Scientist: The target is a DUF6879 domain-containing protein.

Target sequence: MRDGYMLDDPSYLAWLEDRRLDLDDPESQEWRTLVRSAVDRGVEVRRARIVSEPVSDYIRFEHEITAPHNVKAGEQVRWLPRRLATDLALPGNDFWIFDDRLALINHFSGDGDWADTETVTDPAVVKLCSDAFAAVWERAVPHEDYHPA

Starting minibinder: SLSSSSSSSSSFTLEDLLRLIEEDSKDPIDYTVIGDRIILRPSGSAAVYASFFRIAGLSGLAVFRFRSAEDLIEFIRSYIQRYRRFFRRHRR

Co-folded model of the target and the binder:
């Protein structure tokens, strides 16, 4: 739910210079293989990004990554402009939810640096995050139809 | 190792996660237990964190739906193994 993360990422800084993106490194391929294998077994992976418009350079960078990396791996990805979420009750942090059983909460510093990941199984927290995701997902635009300005 | 559970009320617990984190003691993960929560802290260089963050897609919101509790456990195990390998590779 931030408009920028890890702004000193060498790959992001290189992209800022010449808009080139290389996702053929072994680690990126290994990640896509892990996700693809799970999706081929029937795991559903849904990703939603809430963004402020006009989008930041970092969000534009993530948007360019999405098709050749996340979608290629088998993720379903949707985008929601933050102005369209005014009436939604959203948690303050980014999260992953596994089967309504486990939440991974990603904490960031004020400057957008990844601080830690908090794991939570409290049913109230998991439900709060799952309900928020469902509300976002219902409104969000599929990646192929989202054209950031 | 985690025992398989076929009961309809079976869930993934923090004890299950801690077992997966501790499975390979020769490549330890930096973590802290605070109450009933496990905190995974990045270790290594900032460039390594940024790479893992970007490759794994830790930004934003995501939901994973599994066909079984066993498949969920195996996915989490695979994620943790990649996390461990990624940061070990760059600790030195």

Colleague: All structures and binding effects here are computed, not measured.

Scientist: Tell me whether mutating the binder's Ser59 to Asp affects binding.

Colleague: It seems to: predicted binding weakens. This loop serine hydrogen-bonds to target Arg49 and Glu62. Aspartate forms a salt bridge with the arginine, but repulsion from the glutamate probably outweighs it. Only improvements carry forward, so the starting design remains the parent.

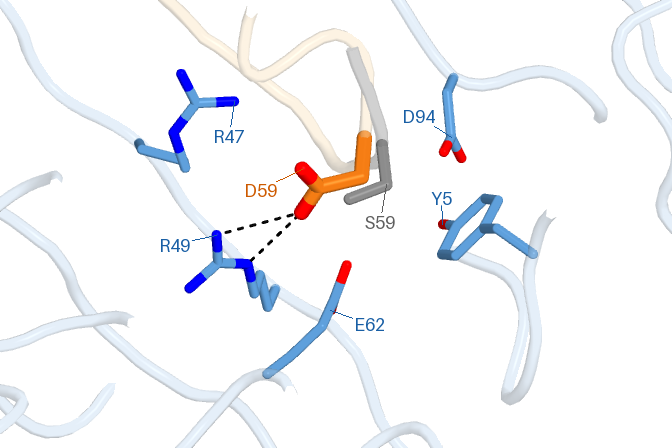
Ser59 to Asp, old side chain gray and new orange, with target residues including Arg49 and Glu62 in blue. In every panel, a dashed line is a polar contact in that particular model; only those that persist from model to model count as bonds in the text.

Scientist: Which direction does binding move with Pro42 to Lys, Leu61 to Asp and Arg65 to Glu?

Colleague: Sharply downward in the prediction, with no reliable bound arrangement. In the parent, Pro42 rests on target Trp114, Leu61 on target Phe95 and Phe133, and Arg65 pairs with target Asp100. Putting acids beside those phenylalanines and that aspartate could both hurt.

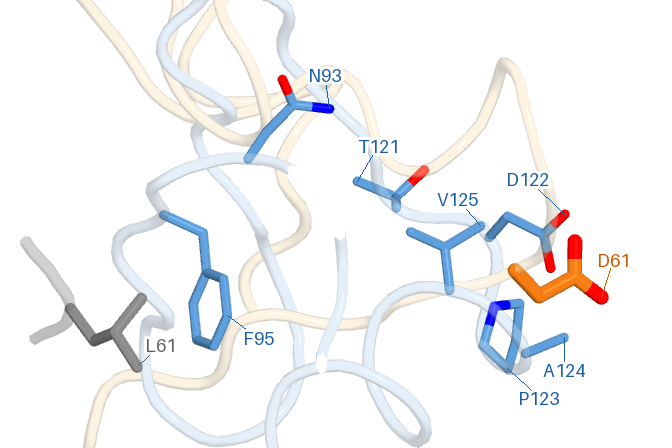
Leu61 to Asp, overlaid on the parent's pose, with target Asn93, Phe95 and Val125.

Scientist: Evaluate Ile21 to Val: better binder, worse binder, or equivalent?

Colleague: A worse binder, as modelled. Neither residue at this helix 2 position steadily touches the target, so contacts don't explain the loss.

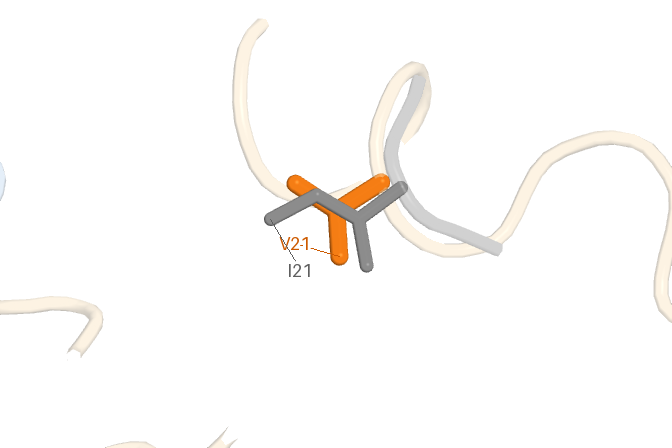
Ile21 to Val, with no target residue close enough to draw.

Scientist: Could you help me understand how Ser11 to Arg affects recognition?

Colleague: Predicted recognition looks essentially the same. Either loop residue only grazes target Arg101.

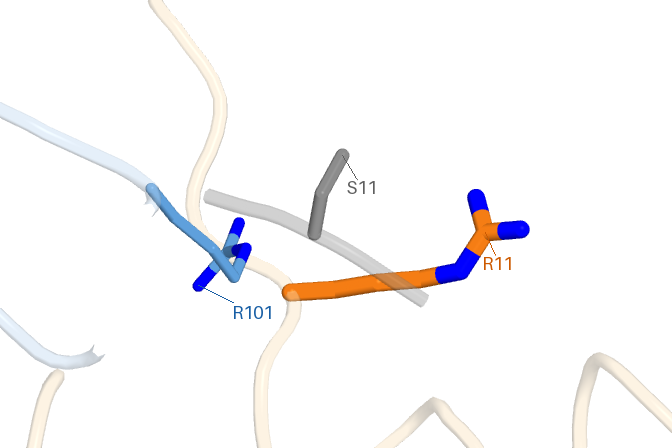
Ser11 to Arg beside target Arg101.

Scientist: Should Arg41 to Gln, Ser59 to Asp and Ala62 to Pro be considered a gain-of-binding combination?

Colleague: No, predicted binding falls steeply. Binder Ala62, in strand 3, makes backbone hydrogen bonds with target Phe95 and Ile97. Proline has no amide hydrogen and loses the first bond, which may compound the cost of Asp59. The binder's Arg41 has little contact to lose.

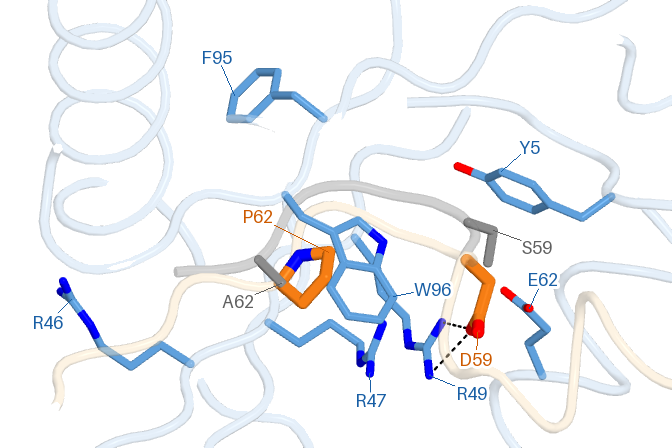
Ser59 to Asp and Ala62 to Pro near target Arg49, Glu62, Phe95 and Trp96.

Scientist: Tell me whether Leu40 to Ile, Ala46 to Glu and Arg54 to Ser affect binding.

Colleague: They don't appear to in the prediction. Binder position 40 keeps its backbone bond to target Thr117, and position 46 is peripheral. Ser54 replaces a salt bridge to target Asp9 with a hydrogen bond and loses packing against target Phe61 and Ile65. The contacts leave it unclear why that is tolerated.

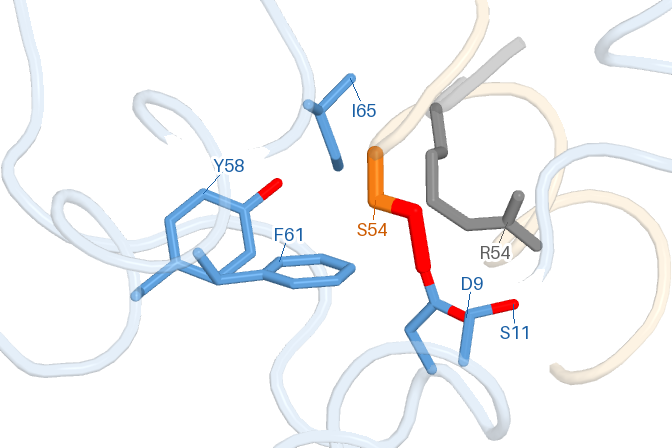
Arg54 to Ser near target Asp9, Phe61 and Ile65.

Scientist: Which direction does binding move with Ser11 to Trp, Pro42 to Met and Phe52 to Trp?

Colleague: Nowhere; the prediction stays flat. Binder Trp11 gains packing against target Asp99 and Arg101, while the other two positions still meet target Trp114. Losses elsewhere, including binder Ile76 against target Phe98, may offset the gain.

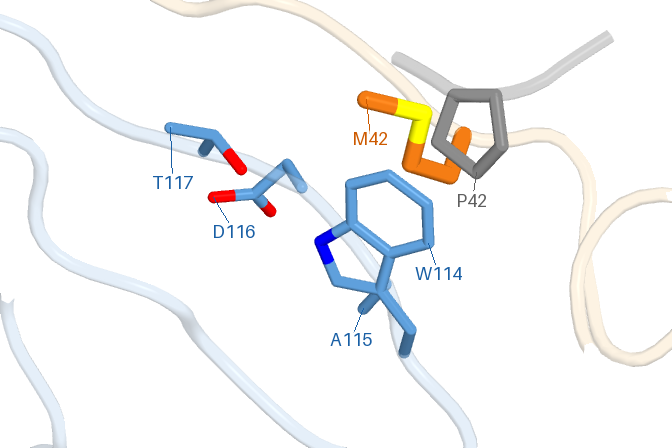
Pro42 to Met beside target Trp114 and Ala115.

Scientist: Evaluate Ser51 to Arg, Ala56 to Val and Ser59 to Asp: better, worse, or equivalent?

Colleague: A better binder by prediction, and all three mutations enter the new parent. In helix 3, Arg51 forms a salt bridge with target Glu27 where serine has no steady contact. Val56 keeps alanine's packing against target Trp31 and also reaches target Trp96. Since Asp59 alone is unfavorable, its companions probably compensate, though neither is tested separately.

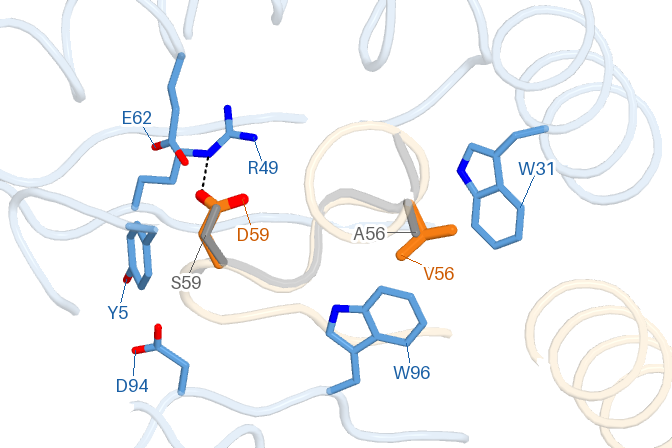
Ser59 to Asp and Ala56 to Val near target Trp31, Arg49, Glu62 and Trp96.

Scientist: I wonder how Leu61 to Asn affects recognition.

Colleague: Modelled recognition is about the same as the new parent's. This strand position keeps its backbone bond to target Ala48 and its packing against target Phe95 and Phe133. Asparagine loses contact with target Met1 but hydrogen-bonds to the Phe95 backbone, perhaps an even trade.

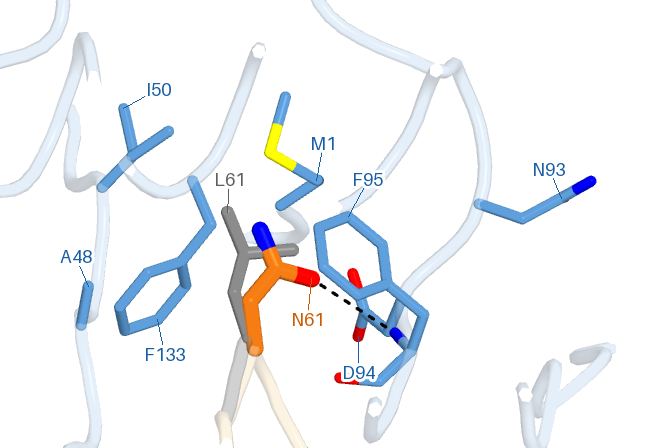
Leu61 to Asn among target Met1, Ala48, Phe95 and Phe133.

Scientist: Should Leu17 to His, Arg54 to Met and Phe64 to Val count as a gain of binding?

Colleague: No, the predicted loss is large. His17 adds a hydrogen bond to target Thr119, but Met54 loses all of arginine's steady contacts, including the bridge to target Asp9. Val64 keeps the same hydrophobic neighbors, though it probably fills the space poorly. No single mutation can take the blame.

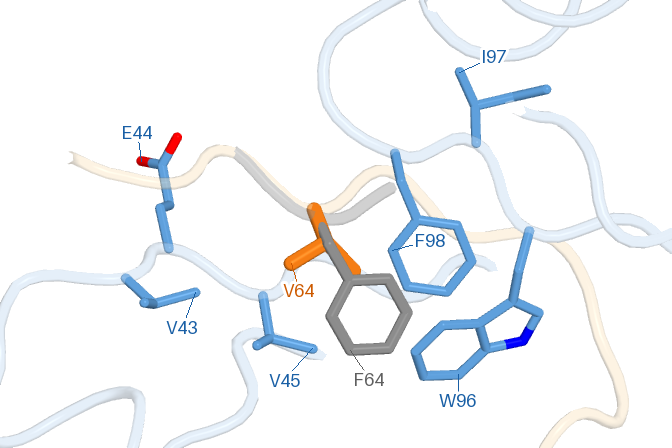
Phe64 to Val among target Val45, Trp96 and Phe98.

Scientist: Tell me whether Phe64 to Leu alone affects binding.

Colleague: It seems to: computed binding weakens. Leucine retains the strand's backbone bonds and still touches target Val45, Trp96 and Phe98. A broad aromatic ring probably fits that surface better than a smaller aliphatic group, which also fits the valine round.

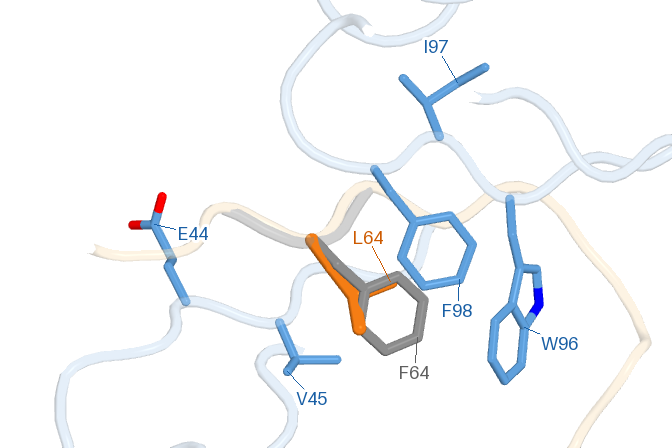
Phe64 to Leu among target Val45, Trp96 and Phe98.

Scientist: Which direction does binding move with Ile55 to Gln, Leu61 to Lys and Phe64 to Ser?

Colleague: Far downward, and the predicted placement becomes uncertain. The parent's Ile55 lies against target Trp31, and the other two also meet aromatic residues. Making all three polar likely strips away much of the hydrophobic interface.

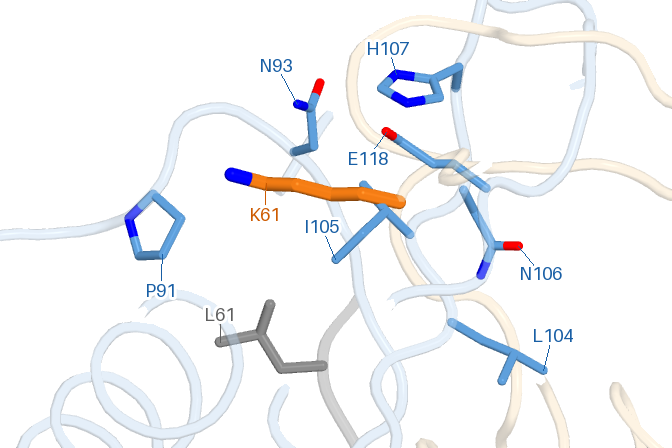
Leu61 to Lys, overlaid on the parent's pose, with target Asn93, Leu104 and Asn106.

Scientist: Evaluate Ser10 to Gly: better, worse, or equivalent?

Colleague: Equivalent, as computed. The loop goes from brushing target Arg101 to making a backbone hydrogen bond with it, apparently worth little.

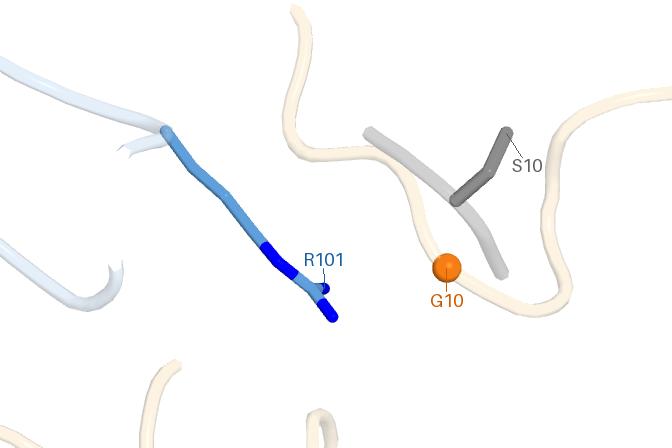
Ser10 to Gly beside target Arg101.

Scientist: Help me understand what Leu72 to Tyr does to recognition.

Colleague: Predicted recognition suffers badly. In helix 4, leucine nestles against target Phe98 and Asp99, whereas tyrosine keeps only the first contact. Its longer, rigid side chain may not fit, though the contacts alone hardly explain so large a drop.

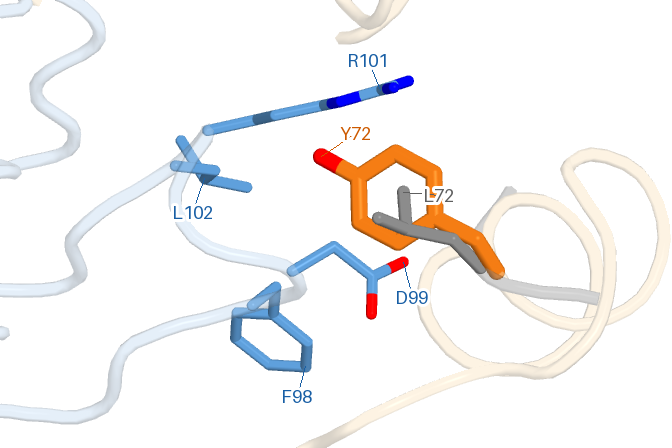
Leu72 to Tyr beside target Phe98 and Asp99.

Scientist: Should Arg37 to Lys be considered a gain-of-binding variant?

Colleague: No, it is predicted to be neutral. Lysine preserves this strand 2 position's salt bridge to target Glu118 and its packing against target Val120, so either positive side chain seems to serve.

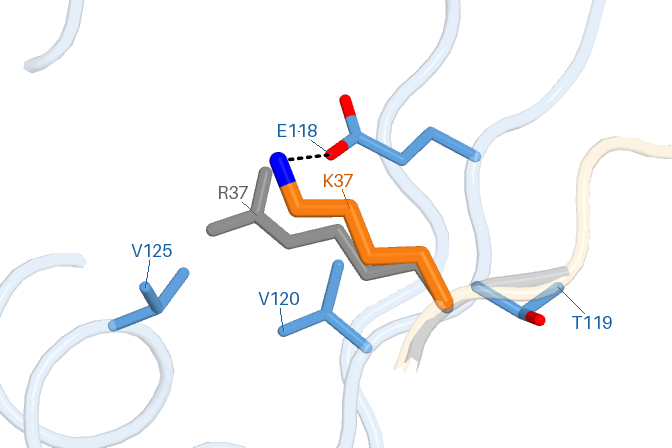
Arg37 to Lys beside target Glu118 and Val120.

Scientist: Tell me whether the binder's Tyr49 to Arg affects binding.

Colleague: It seems to: predicted binding improves, and this becomes the parent. Tyrosine in helix 3 rests against target Met6, while arginine only skims target Met6 and Trp114, so local contacts don't explain the gain. Elsewhere, binder Arg89 and His90 gain polar contacts with target Glu27, suggesting an indirect effect.

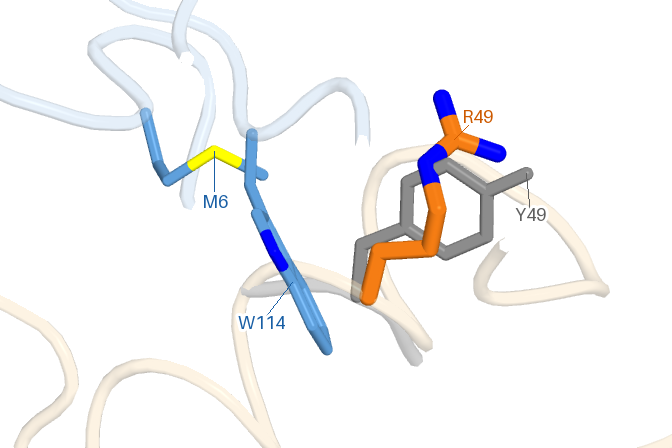
Tyr49 to Arg near target Met6 and Trp114.

Scientist: Which direction does binding move with Phe52 to Ala?

Colleague: Downward, in the prediction. This helix 3 phenylalanine leans on target Trp114, which alanine scarcely reaches. Lost aromatic packing is the likely cause, consistent with tryptophan being tolerated here in an earlier combination.

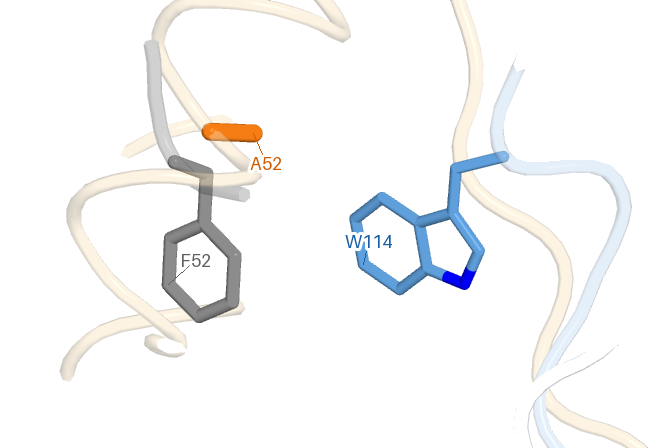
Phe52 to Ala beside target Trp114.

Scientist: Evaluate Ala50 to Gly, Phe53 to Trp and Phe86 to Lys: better, worse, or equivalent?

Colleague: Much worse as modelled, with no dependable complex. In the parent, Ala50 touches target Met6 and Asp9, Phe53 sits among target Tyr5, Met6, Phe108 and Trp114, and Phe86 meets target Glu27. Glycine may loosen helix 3 and tryptophan may overfill its pocket, but the effects can't be separated.

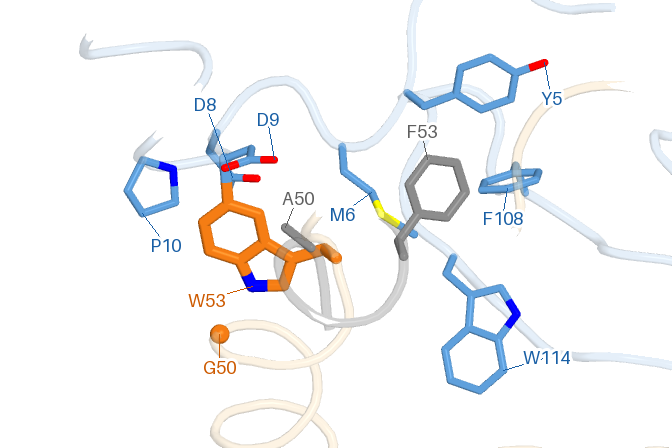
Phe53 to Trp and Ala50 to Gly near target Tyr5, Met6, Phe108 and Trp114.

Scientist: Which design is best overall?

Colleague: The one carrying Tyr49 to Arg, Ser51 to Arg, Ala56 to Val and Ser59 to Asp. It is predicted to bind better than the start, with a confidently modelled interface.

Final sequence: SLSSSSSSSSSFTLEDLLRLIEEDSKDPIDYTVIGDRIILRPSGSAAVRARFFRIVGLDGLAVFRFRSAEDLIEFIRSYIQRYRRFFRRHRR

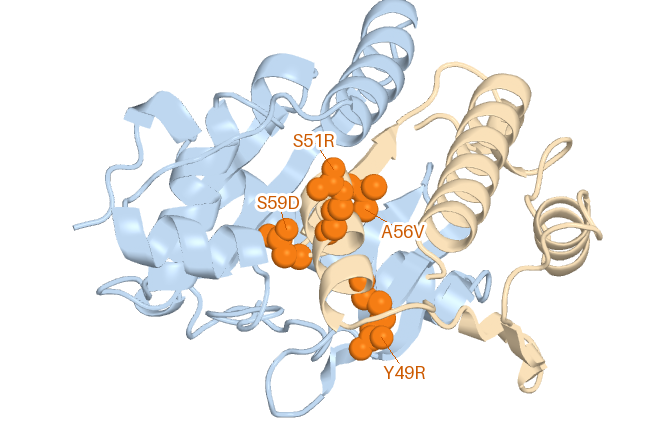
The final complex, target pale blue and binder pale orange, with mutated side chains as orange spheres.

Scientist: What does this target want from a binder?

Colleague: The predictions favor a binder strand at positions 61 to 65 that pairs with the target's backbone, flanked by helices covering its aromatic residues. They favor aromatic Phe64 against target Trp96 and Phe98, an aromatic at binder position 52 against target Trp114, and leucine over tyrosine at binder position 72. Arginine is preferred at binder position 49. Arg51 near target Glu27 and Val56 against target Trp31 and Trp96 are supported only in combination, as is keeping binder Phe53 and Ile55.

They argue against proline or several new polar residues in that strand, though Asn61 alone is tolerated. They also disfavor trimming binder Ile21 to valine, or introducing Asp59 by itself beside target Glu62.